Changing a minibinder against a histidine phosphatase family protein

The target is a histidine phosphatase family protein from uncultured Bartonella sp.

Target sequence: MAELIIMSHALTKAQKQGIFPGNDELDSALIVPDHFKATACAITLSANFKPAILTAQKLGLEAKVDFNLPVFDYGSFRGRALKQLAKDEAENLQKWLNDPYSSPHGGTSFKDIYDKTALWLEDFSGFSQSTLVITDPNFLRMVMLVVLQAPISSFANLDIAPLSTLTLSRRHKNWIVCLGG

Starting binder: SEEHDELVEELAEAVAEAFGDDDEEYREYLKELIAGLSDDEIRRHIQAFRNVSDSIDSKAFLVVQLRSEAEER

Predicted starting complex, target first:
Amino acid sequence: MAELIIMSHALTKAQKQGIFPGNDELDSALIVPDHFKATACAITLSANFKPAILTAQKLGLEAKVDFNLPVFDYGSFRGRALKQLAKDEAENLQKWLNDPYSSPHGGTSFKDIYDKTALWLEDFSGFSQSTLVITDPNFLRMVMLVVLQAPISSFANLDIAPLSTLTLSRRHKNWIVCLGG
Amino acid sequence: SEEHDELVEELAEAVAEAFGDDDEEYREYLKELIAGLSDDEIRRHIQAFRNVSDSIDSKAFLVVQLRSEAEER
């Protein structure tokens, strides 16, 4: 049966320095773990987001951009250091993280990503071949919540490292999270 | 106490490591912020910042949590 493998993009220079991301370059010291070379999918998709596109290239994969994959827009936080925001805009930072419906940065709320993720998963059911998706870590968070029917507030319980993967299979109308590699 | 002061310093270091820089002004700000936390609270945060991924969202959650607990003091 076909599998859907969702990968968070590789580490960026901005992430390494605690800076809110935009269309950033990958970290120059990036080392790709050997186990990713054993992942074989007939189709590779990338979000329309530079770190995801560059990750596919770094892995030697020819990805097709899927413009329906949600991309997290950090709005006014983009390019700013987390340390400085925590001092200067603590209330906005706290609101963003404590209220998934809020957009104090003027960009994407966690609720926005949740809804777009649910829609993308519903529309994906037509693929017949195993597919790798390289995208933003918040997409992986919301896939977990949507598939498990967890409260959206649970997004804070998920720490998604660069190059993490989530494997799903589809049984009839249901997505199944597959652990164990 | 000496142990408390060492823990405060250690947490400030763990945060600096998580952000990939050693900003002395931010380090001093942070020490003042966390000085009122208990030793157990500080130890939990040290472990959290040393184990966090490089995801900015995950780091932001820890910073907000640290600030919230410090404000309760």
């Amino acid at each position: 049966m076909a599998e859907l493998i969702i990968m968070s993009h590789a580490l960026t220079k901005a992430q390494k320095q605690g800076i809110f991301p935009g269309n950033d370059e990958l970290d120059s010291a990036l080392i790709v773990p050997d186990h990713f070379k054993a992942t074989a999918c007939a189709i590779t998709l990338s979000a329309n987001f530079k770190p995801a596109i560059l990750t596919a290239q770094k892995l030697g994969l020819e990805a097709k951009v899927d413009f329906n994959l949600p991309v997290f827009d950090y709005g006014s936080f983009r390019g700013r250091a987390l340390k400085q925001l925590a001092k200067d805009e603590a209330e906005n930072l706290q609101k963003w993280l404590n209220d998934p419906y809020s957009s104090p940065h003027g960009g994407t709320s966690f609720k926005d990503i949740y809804d777009k993720t649910a829609l993308w998963l519903e529309d994906f059911s037509g693929f017949s071949q195993s597919t790798l998706v390289i995208t933003d870590p918040n997409f992986l968070r919301m896939v977990m919540l949507v598939v498990l029917q967890a409260p959206i507030s649970s997004f804070a319980n998920l720490d998604i490292a660069p190059l993490s993967t989530l494997t799903l299979s589809r049984r009839h109308k249901n997505w199944i999270v597959c652990l164990g590699g | 106490s000496e142990e408390h002061d060492e823990l405060v310093e250690e947490l400030a270091e763990a945060v600096a490591e998580a952000f990939g820089d050693d900003d002395e002004e931010y380090r001093e700000y942070l020490k003042e912020l966390i000085a009122g936390l208990s030793d157990d609270e500080i130890r939990r945060h040290i472990q959290a910042f040393r184990n966090v991924s490089d995801s900015i969202d995950s780091k932001a959650f820890l910073v907000v949590q640290l600030r919230s607990e410090a404000e309760e003091r």

Nothing here is measured; every structure and outcome is a computed prediction.

Would the E17A, I56P variant be predicted to bind more weakly than the starting baseline, or more strongly?

Result: More weakly, most likely. Binder I56, in helix 4, nestles against target G18, I19, F20, P21, Y74 and L82, whereas proline reaches only P21. Position 17 in helix 1 has no steady contact either way, so the lost nonpolar packing is the likelier cause.

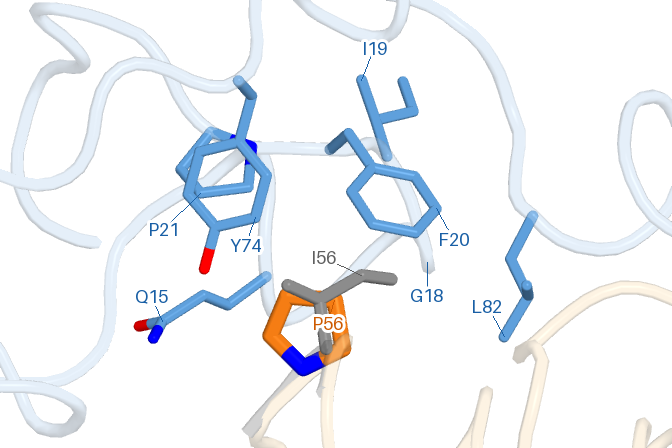
I56P beside target F20, P21 and L82, with the old side chain gray, the new one orange and target residues blue. Throughout, dashed lines are the polar contacts of just the one model drawn; some don't hold up in repeat predictions, and the text doesn't count them.

True or false: D23Y with S58W would cost the binder some predicted binding.

Result: True, a great deal, and no reliable bound arrangement emerges. In the baseline, the binder's loop residue D23 forms a salt bridge with target K83, and its helix 4 residue S58 hydrogen-bonds to target R141 and D159. Bulky aromatics may suit one or both polar sites poorly.

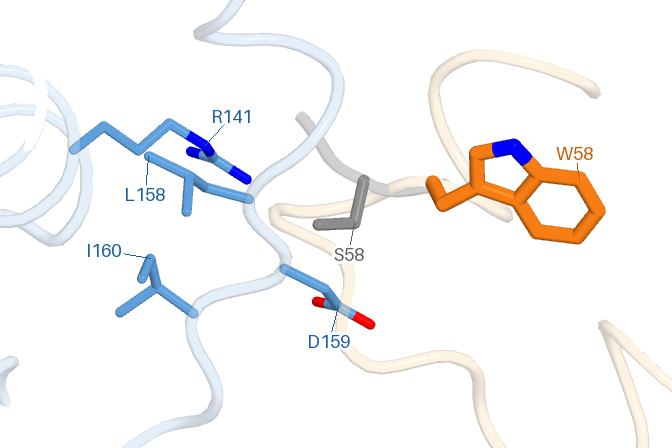
S58W near target R141 and D159, with the variant laid onto the baseline's pose.

What happens to predicted binding in the D21E, S58M variant?

Result: It likely stays put, and the baseline stands. Glutamate at loop position 21 preserves the salt bridge to target K83. Methionine trades serine's hydrogen bonds for packing against target R141, A156 and D159, perhaps an even exchange.

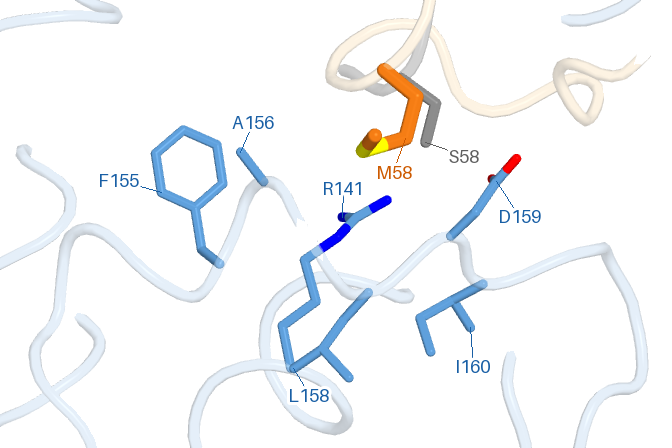
S58M beside target R141, A156 and D159.

Would D21N, Y26F and S55T make modelled binding weaker or stronger?

Result: Weaker, most likely. Binder N21 holds target K83 by a hydrogen bond instead of a salt bridge, while F26 in helix 2 touches target K83 and K87. The new loop threonine meets target P137 and P162, but binder D54 loses P162 and binder D57 loses its salt bridge to target R141. These losses may outweigh the added packing.

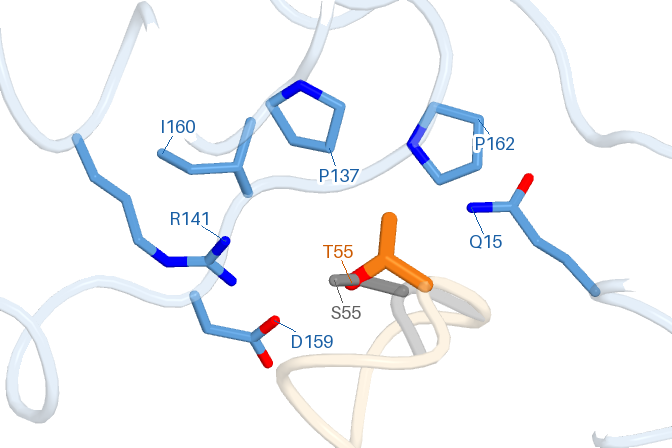
S55T beside target P137, R141 and P162.

True or false: I56A with V64T would reduce predicted binding.

Result: True, sharply. Alanine keeps only target F20 from isoleucine's broad patch. Farther along helix 4, valine lies against target L93, Q94 and L97, but the more polar threonine retains only Q94. Both changes plausibly give up useful hydrophobic contact.

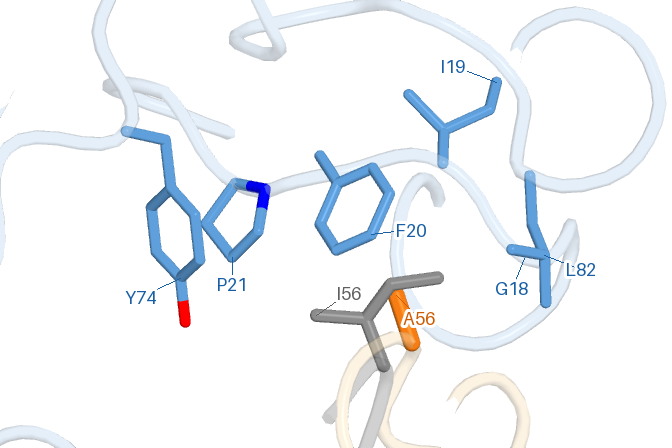
I56A beside target F20, P21 and Y74.

What happens to predicted binding with D54P, A60Q and F61L?

Result: It likely falls steeply, and the binder cannot be placed with confidence. In the baseline, its loop residue D54 touches target L11 and P162, while its helix 4 residues A60 and F61 touch target L82 and A156 respectively. Glutamine may crowd alanine's space, but the three effects cannot be separated.

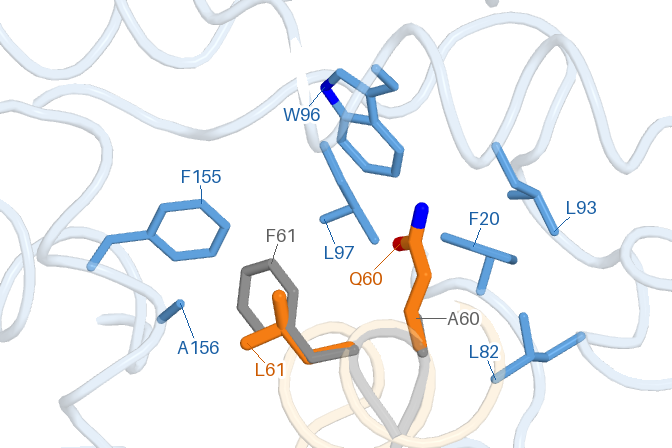
A60Q and F61L near target L82, L97 and A156.

Would the N51H, S53Y, S58D variant be expected to bind more weakly or more strongly?

Result: Far more weakly, most likely. Tyrosine at loop position 53 replaces hydrogen bonds to target D159 with packing. Binder D58 gains a salt bridge to target R141 but sits close to the negative D159, probably causing repulsion. Position 51 in helix 3 only grazes the target either way.

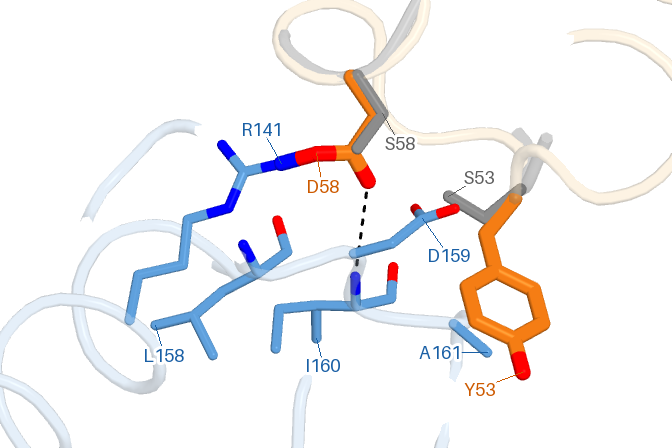
S58D and S53Y beside target R141, D159 and A161.

True or false: F19Y with A60F would cost predicted binding.

Result: True, heavily, leaving no trustworthy model of the complex. Baseline F19 in helix 1 rests on target G18, L82 and K83, and binder A60 also meets L82. A second large loss with a bigger residue at 60 suggests tight space, though tyrosine's added hydroxyl could contribute.

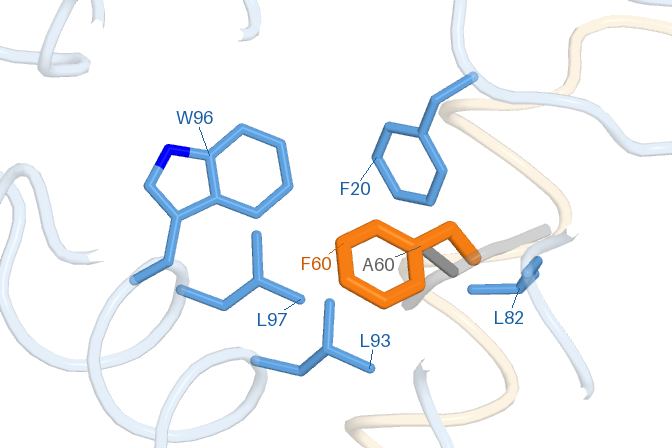
A60F near target F20, L82 and W96.

What happens to modelled binding in the I56P, R67Q variant?

Result: It likely goes down. Proline touches only target Q15 and P21, abandoning most of isoleucine's patch, which again seems costly. In helix 4, position 67 swaps contact with target A90 for packing and a hydrogen bond to the backbone of target A86.

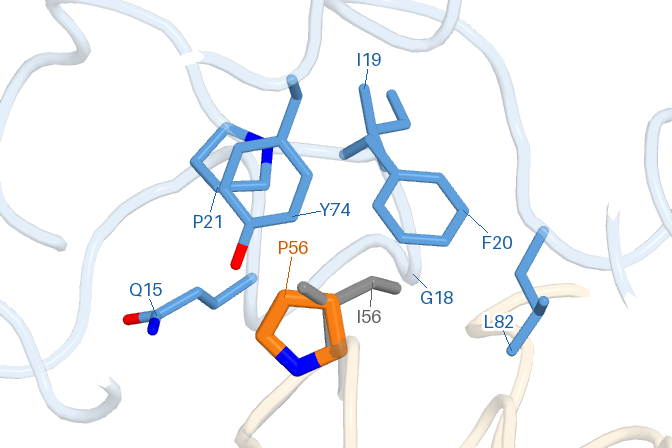
I56P beside target Q15, F20 and P21.

Would D21T with D54P make predicted binding weaker or stronger?

Result: Stronger, most likely, and this becomes the baseline. Threonine hydrogen-bonds to target K83 in place of the salt bridge. Proline keeps target L11 and P162 and adds Q15, while binder S53 gains a hydrogen bond to the backbone of target I160. Proline may steady the loop, though neither change is tested alone. The gain comes despite binder D57 losing its salt bridge and binder R67 losing target A90.

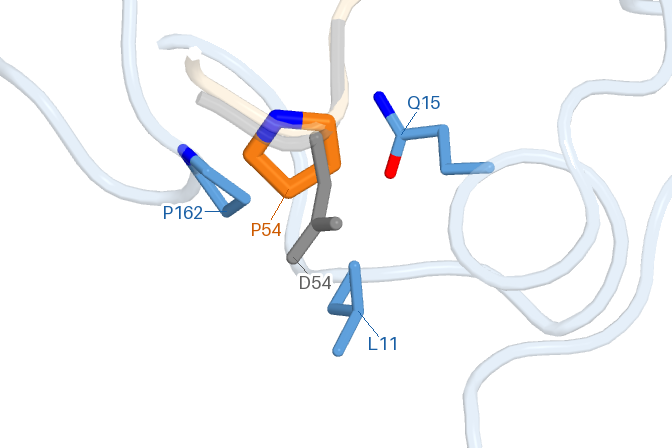
D54P beside target L11, Q15 and P162.

True or false: Y26F with I56P would lower predicted binding.

Result: True, binding is expected to drop. Either ring at position 26 lies against target K83 and K87. Proline retains only target F20 and P21, so the shrunken contact at 56 is again the probable cause.

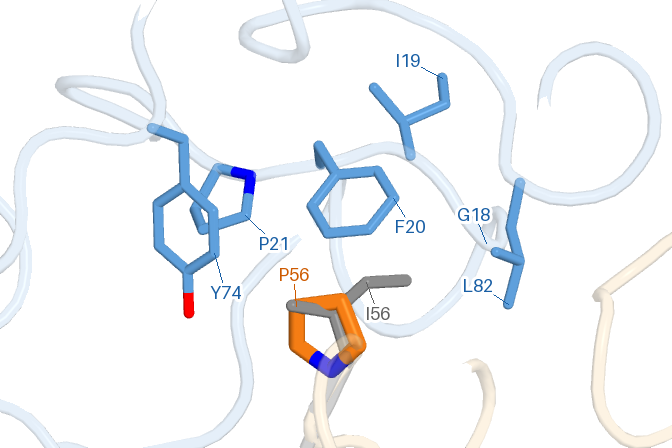
I56P near target F20, P21 and L82.

What happens to predicted binding with S55D, D57L and S68Q?

Result: It likely goes up, and all three changes join the baseline. In helix 4, leucine gives up aspartate's hydrogen bonds to target Y74 and N138 to sit among target F72, W96, F110 and F155. Binder D55 turns a hydrogen bond with target R141 into a salt bridge and touches target P137, while binder Q68 newly reaches target Q94. The combination seems to match charge to arginine and a hydrocarbon side chain to the aromatic pocket.

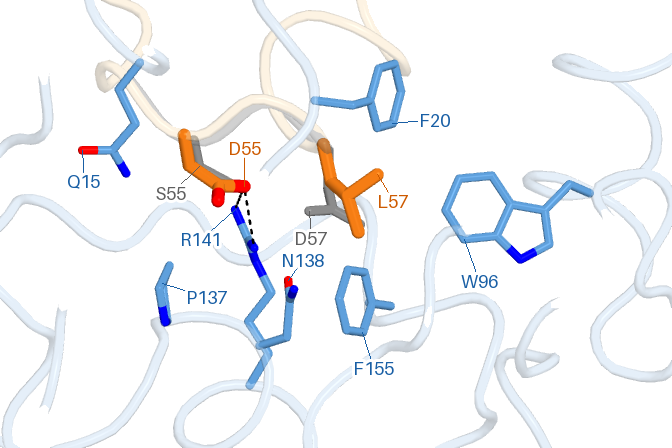
D57L and S55D beside target W96, P137, R141 and F155.

Would the D23F, S58D variant be predicted to bind more weakly or more strongly?

Result: More weakly, most likely. Phenylalanine touches target K83 but cannot form the salt bridge. Binder D58 again pairs with target R141 at the price of approaching target D159, whereas neutral serine hydrogen-bonds to both. Either change could account for the loss.

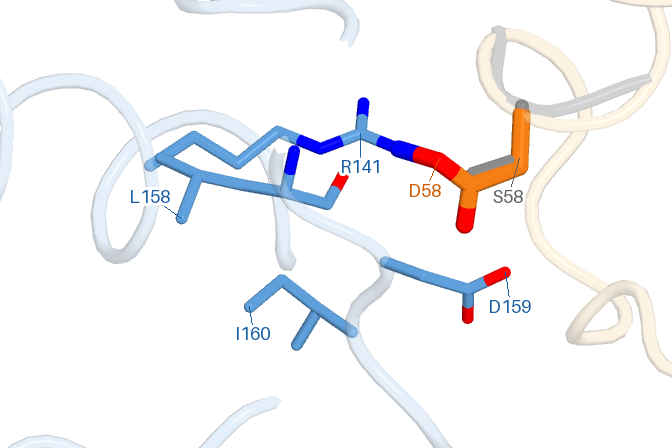
S58D beside target R141 and D159.

True or false: F19L with Y26F would cost the binder some predicted binding.

Result: False; it is predicted to gain, and both changes enter the baseline. Leucine keeps target L82 and K83, and phenylalanine keeps target K83 and K87. Elsewhere, binder L57 gains target F20 and binder V63 loses target A86. A subtle reseating is possible, but the contacts do not clearly explain the gain.

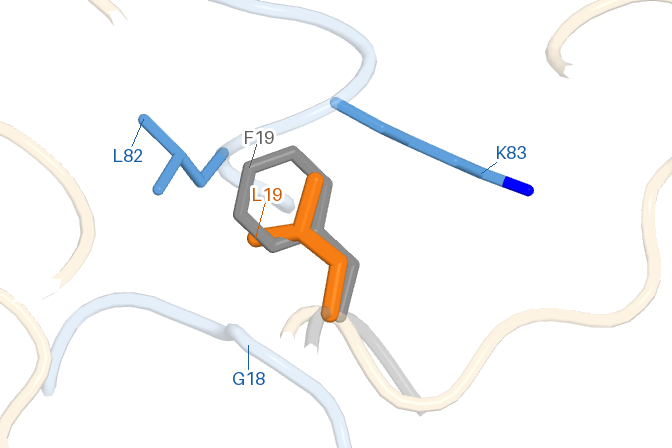
F19L beside target G18, L82 and K83.

What happens to modelled binding with L57F, R67A and Q68L?

Result: It likely goes down. The ring at 57 leaves target F20 and F72 and lies against a patch including target L97, F110 and F155, all of which binder F61 loses. The two rings may compete for space. Binder A67 also lets go of target A90, and L68 only brushes target Q94.

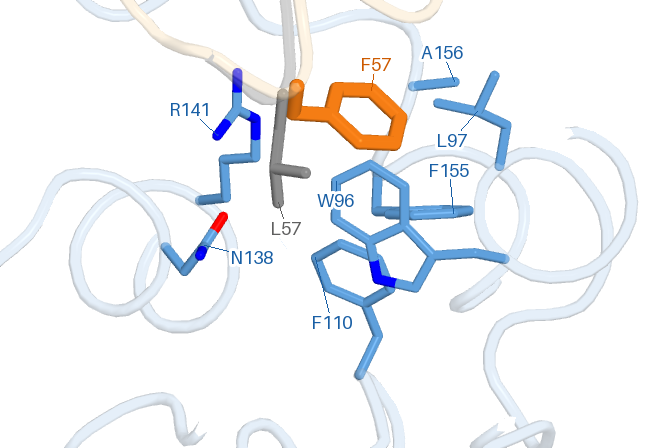
L57F among target W96, L97, F110 and F155.

Would S53T with L57K make predicted binding weaker or stronger?

Result: Far weaker, most likely. Lysine leaves the aromatic pocket and hydrogen-bonds to the backbone of target T165, plausibly because burying its charge is costly. Threonine loses serine's hydrogen bonds to target D159 and I160, and binder F61 sheds much of its packing.

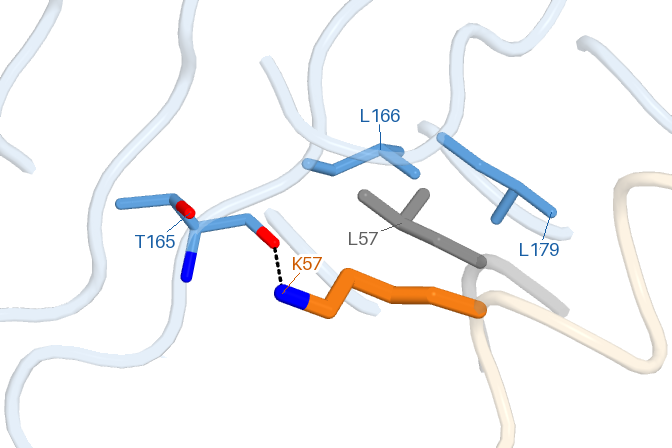
L57K near target T165, L166 and L179, with the old binder laid onto the new pose.

True or false: I56V with L57Y would reduce predicted binding.

Result: True, a loss is expected. The shorter valine holds only target F20 and P21. Tyrosine makes the same contacts as phenylalanine at 57, and binder F61 again loses target L97, F110 and F155, supporting the idea that a ring is too bulky here.

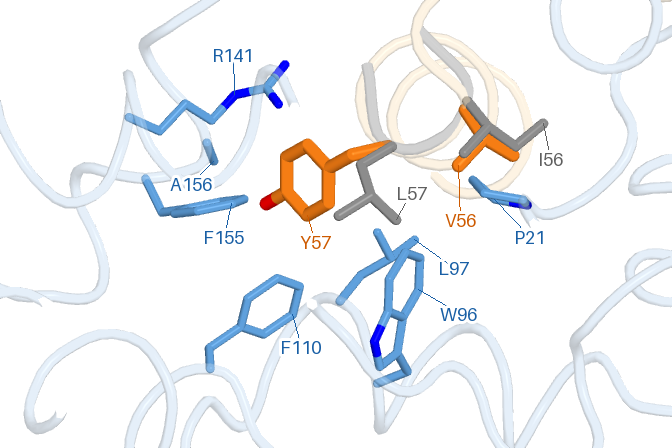
L57Y and I56V beside target P21, W96 and F155.

What happens to predicted binding in the L19V, P54A variant?

Result: It likely goes down. Valine keeps target L82 but misses K83, and alanine keeps target P162 but misses L11 and Q15. Binder L57 and F61 also lose some packing, so the smaller side chains may loosen the wider fit.

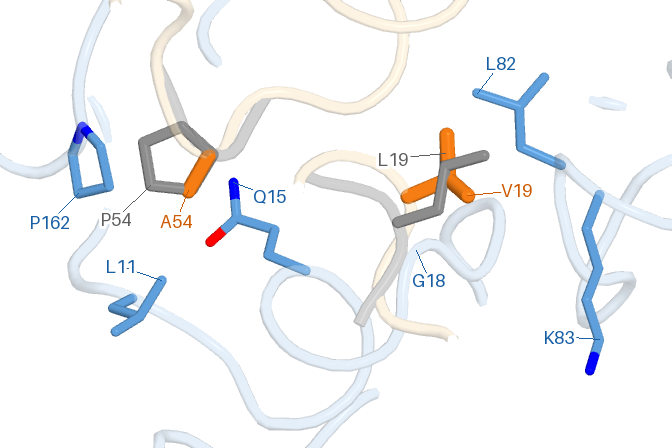
L19V and P54A near target L11, Q15, K83 and P162.

The best design overall carries F19L, D21T, Y26F, D54P, S55D, D57L and S68Q. It is predicted to bind far better than the start, with a confidently modelled interface.

Final binder: SEEHDELVEELAEAVAEALGTDDEEFREYLKELIAGLSDDEIRRHIQAFRNVSPDILSKAFLVVQLRQEAEER

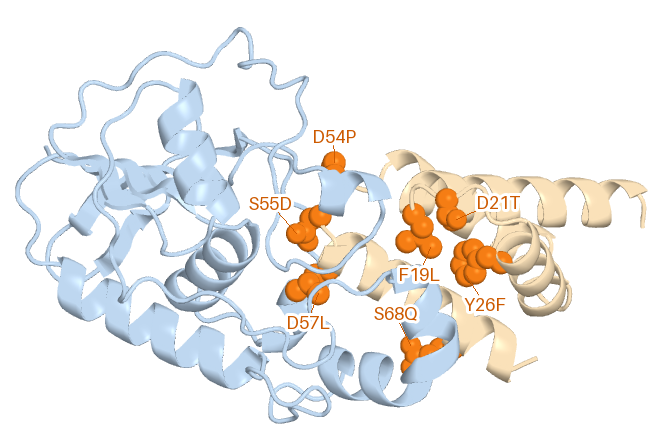
The final complex, with the target pale blue, the binder pale orange and changed side chains as orange spheres.

The predictions favor a closely fitted hydrophobic face on binder helix 4. That means isoleucine at 56 against target G18 through P21 and L82, leucine at 57 in the aromatic pocket, and room for F61 beside it. A small alanine at 60 and a nonpolar valine at 64 also appear useful, although every variant combines changes, so individual roles are inferred.

Around that face, they favor binder S53 hydrogen-bonding to target D159 and I160, proline at 54, aspartate at 55 facing target R141, and neutral serine at 58, where methionine also seems tolerated. Binder L19, T21, D23 and F26 surround target K83 with packing and polar contacts. They disfavor proline or shorter side chains at 56, rings or lysine at 57, aspartate or tryptophan at 58, and probably larger residues at 53 and 60.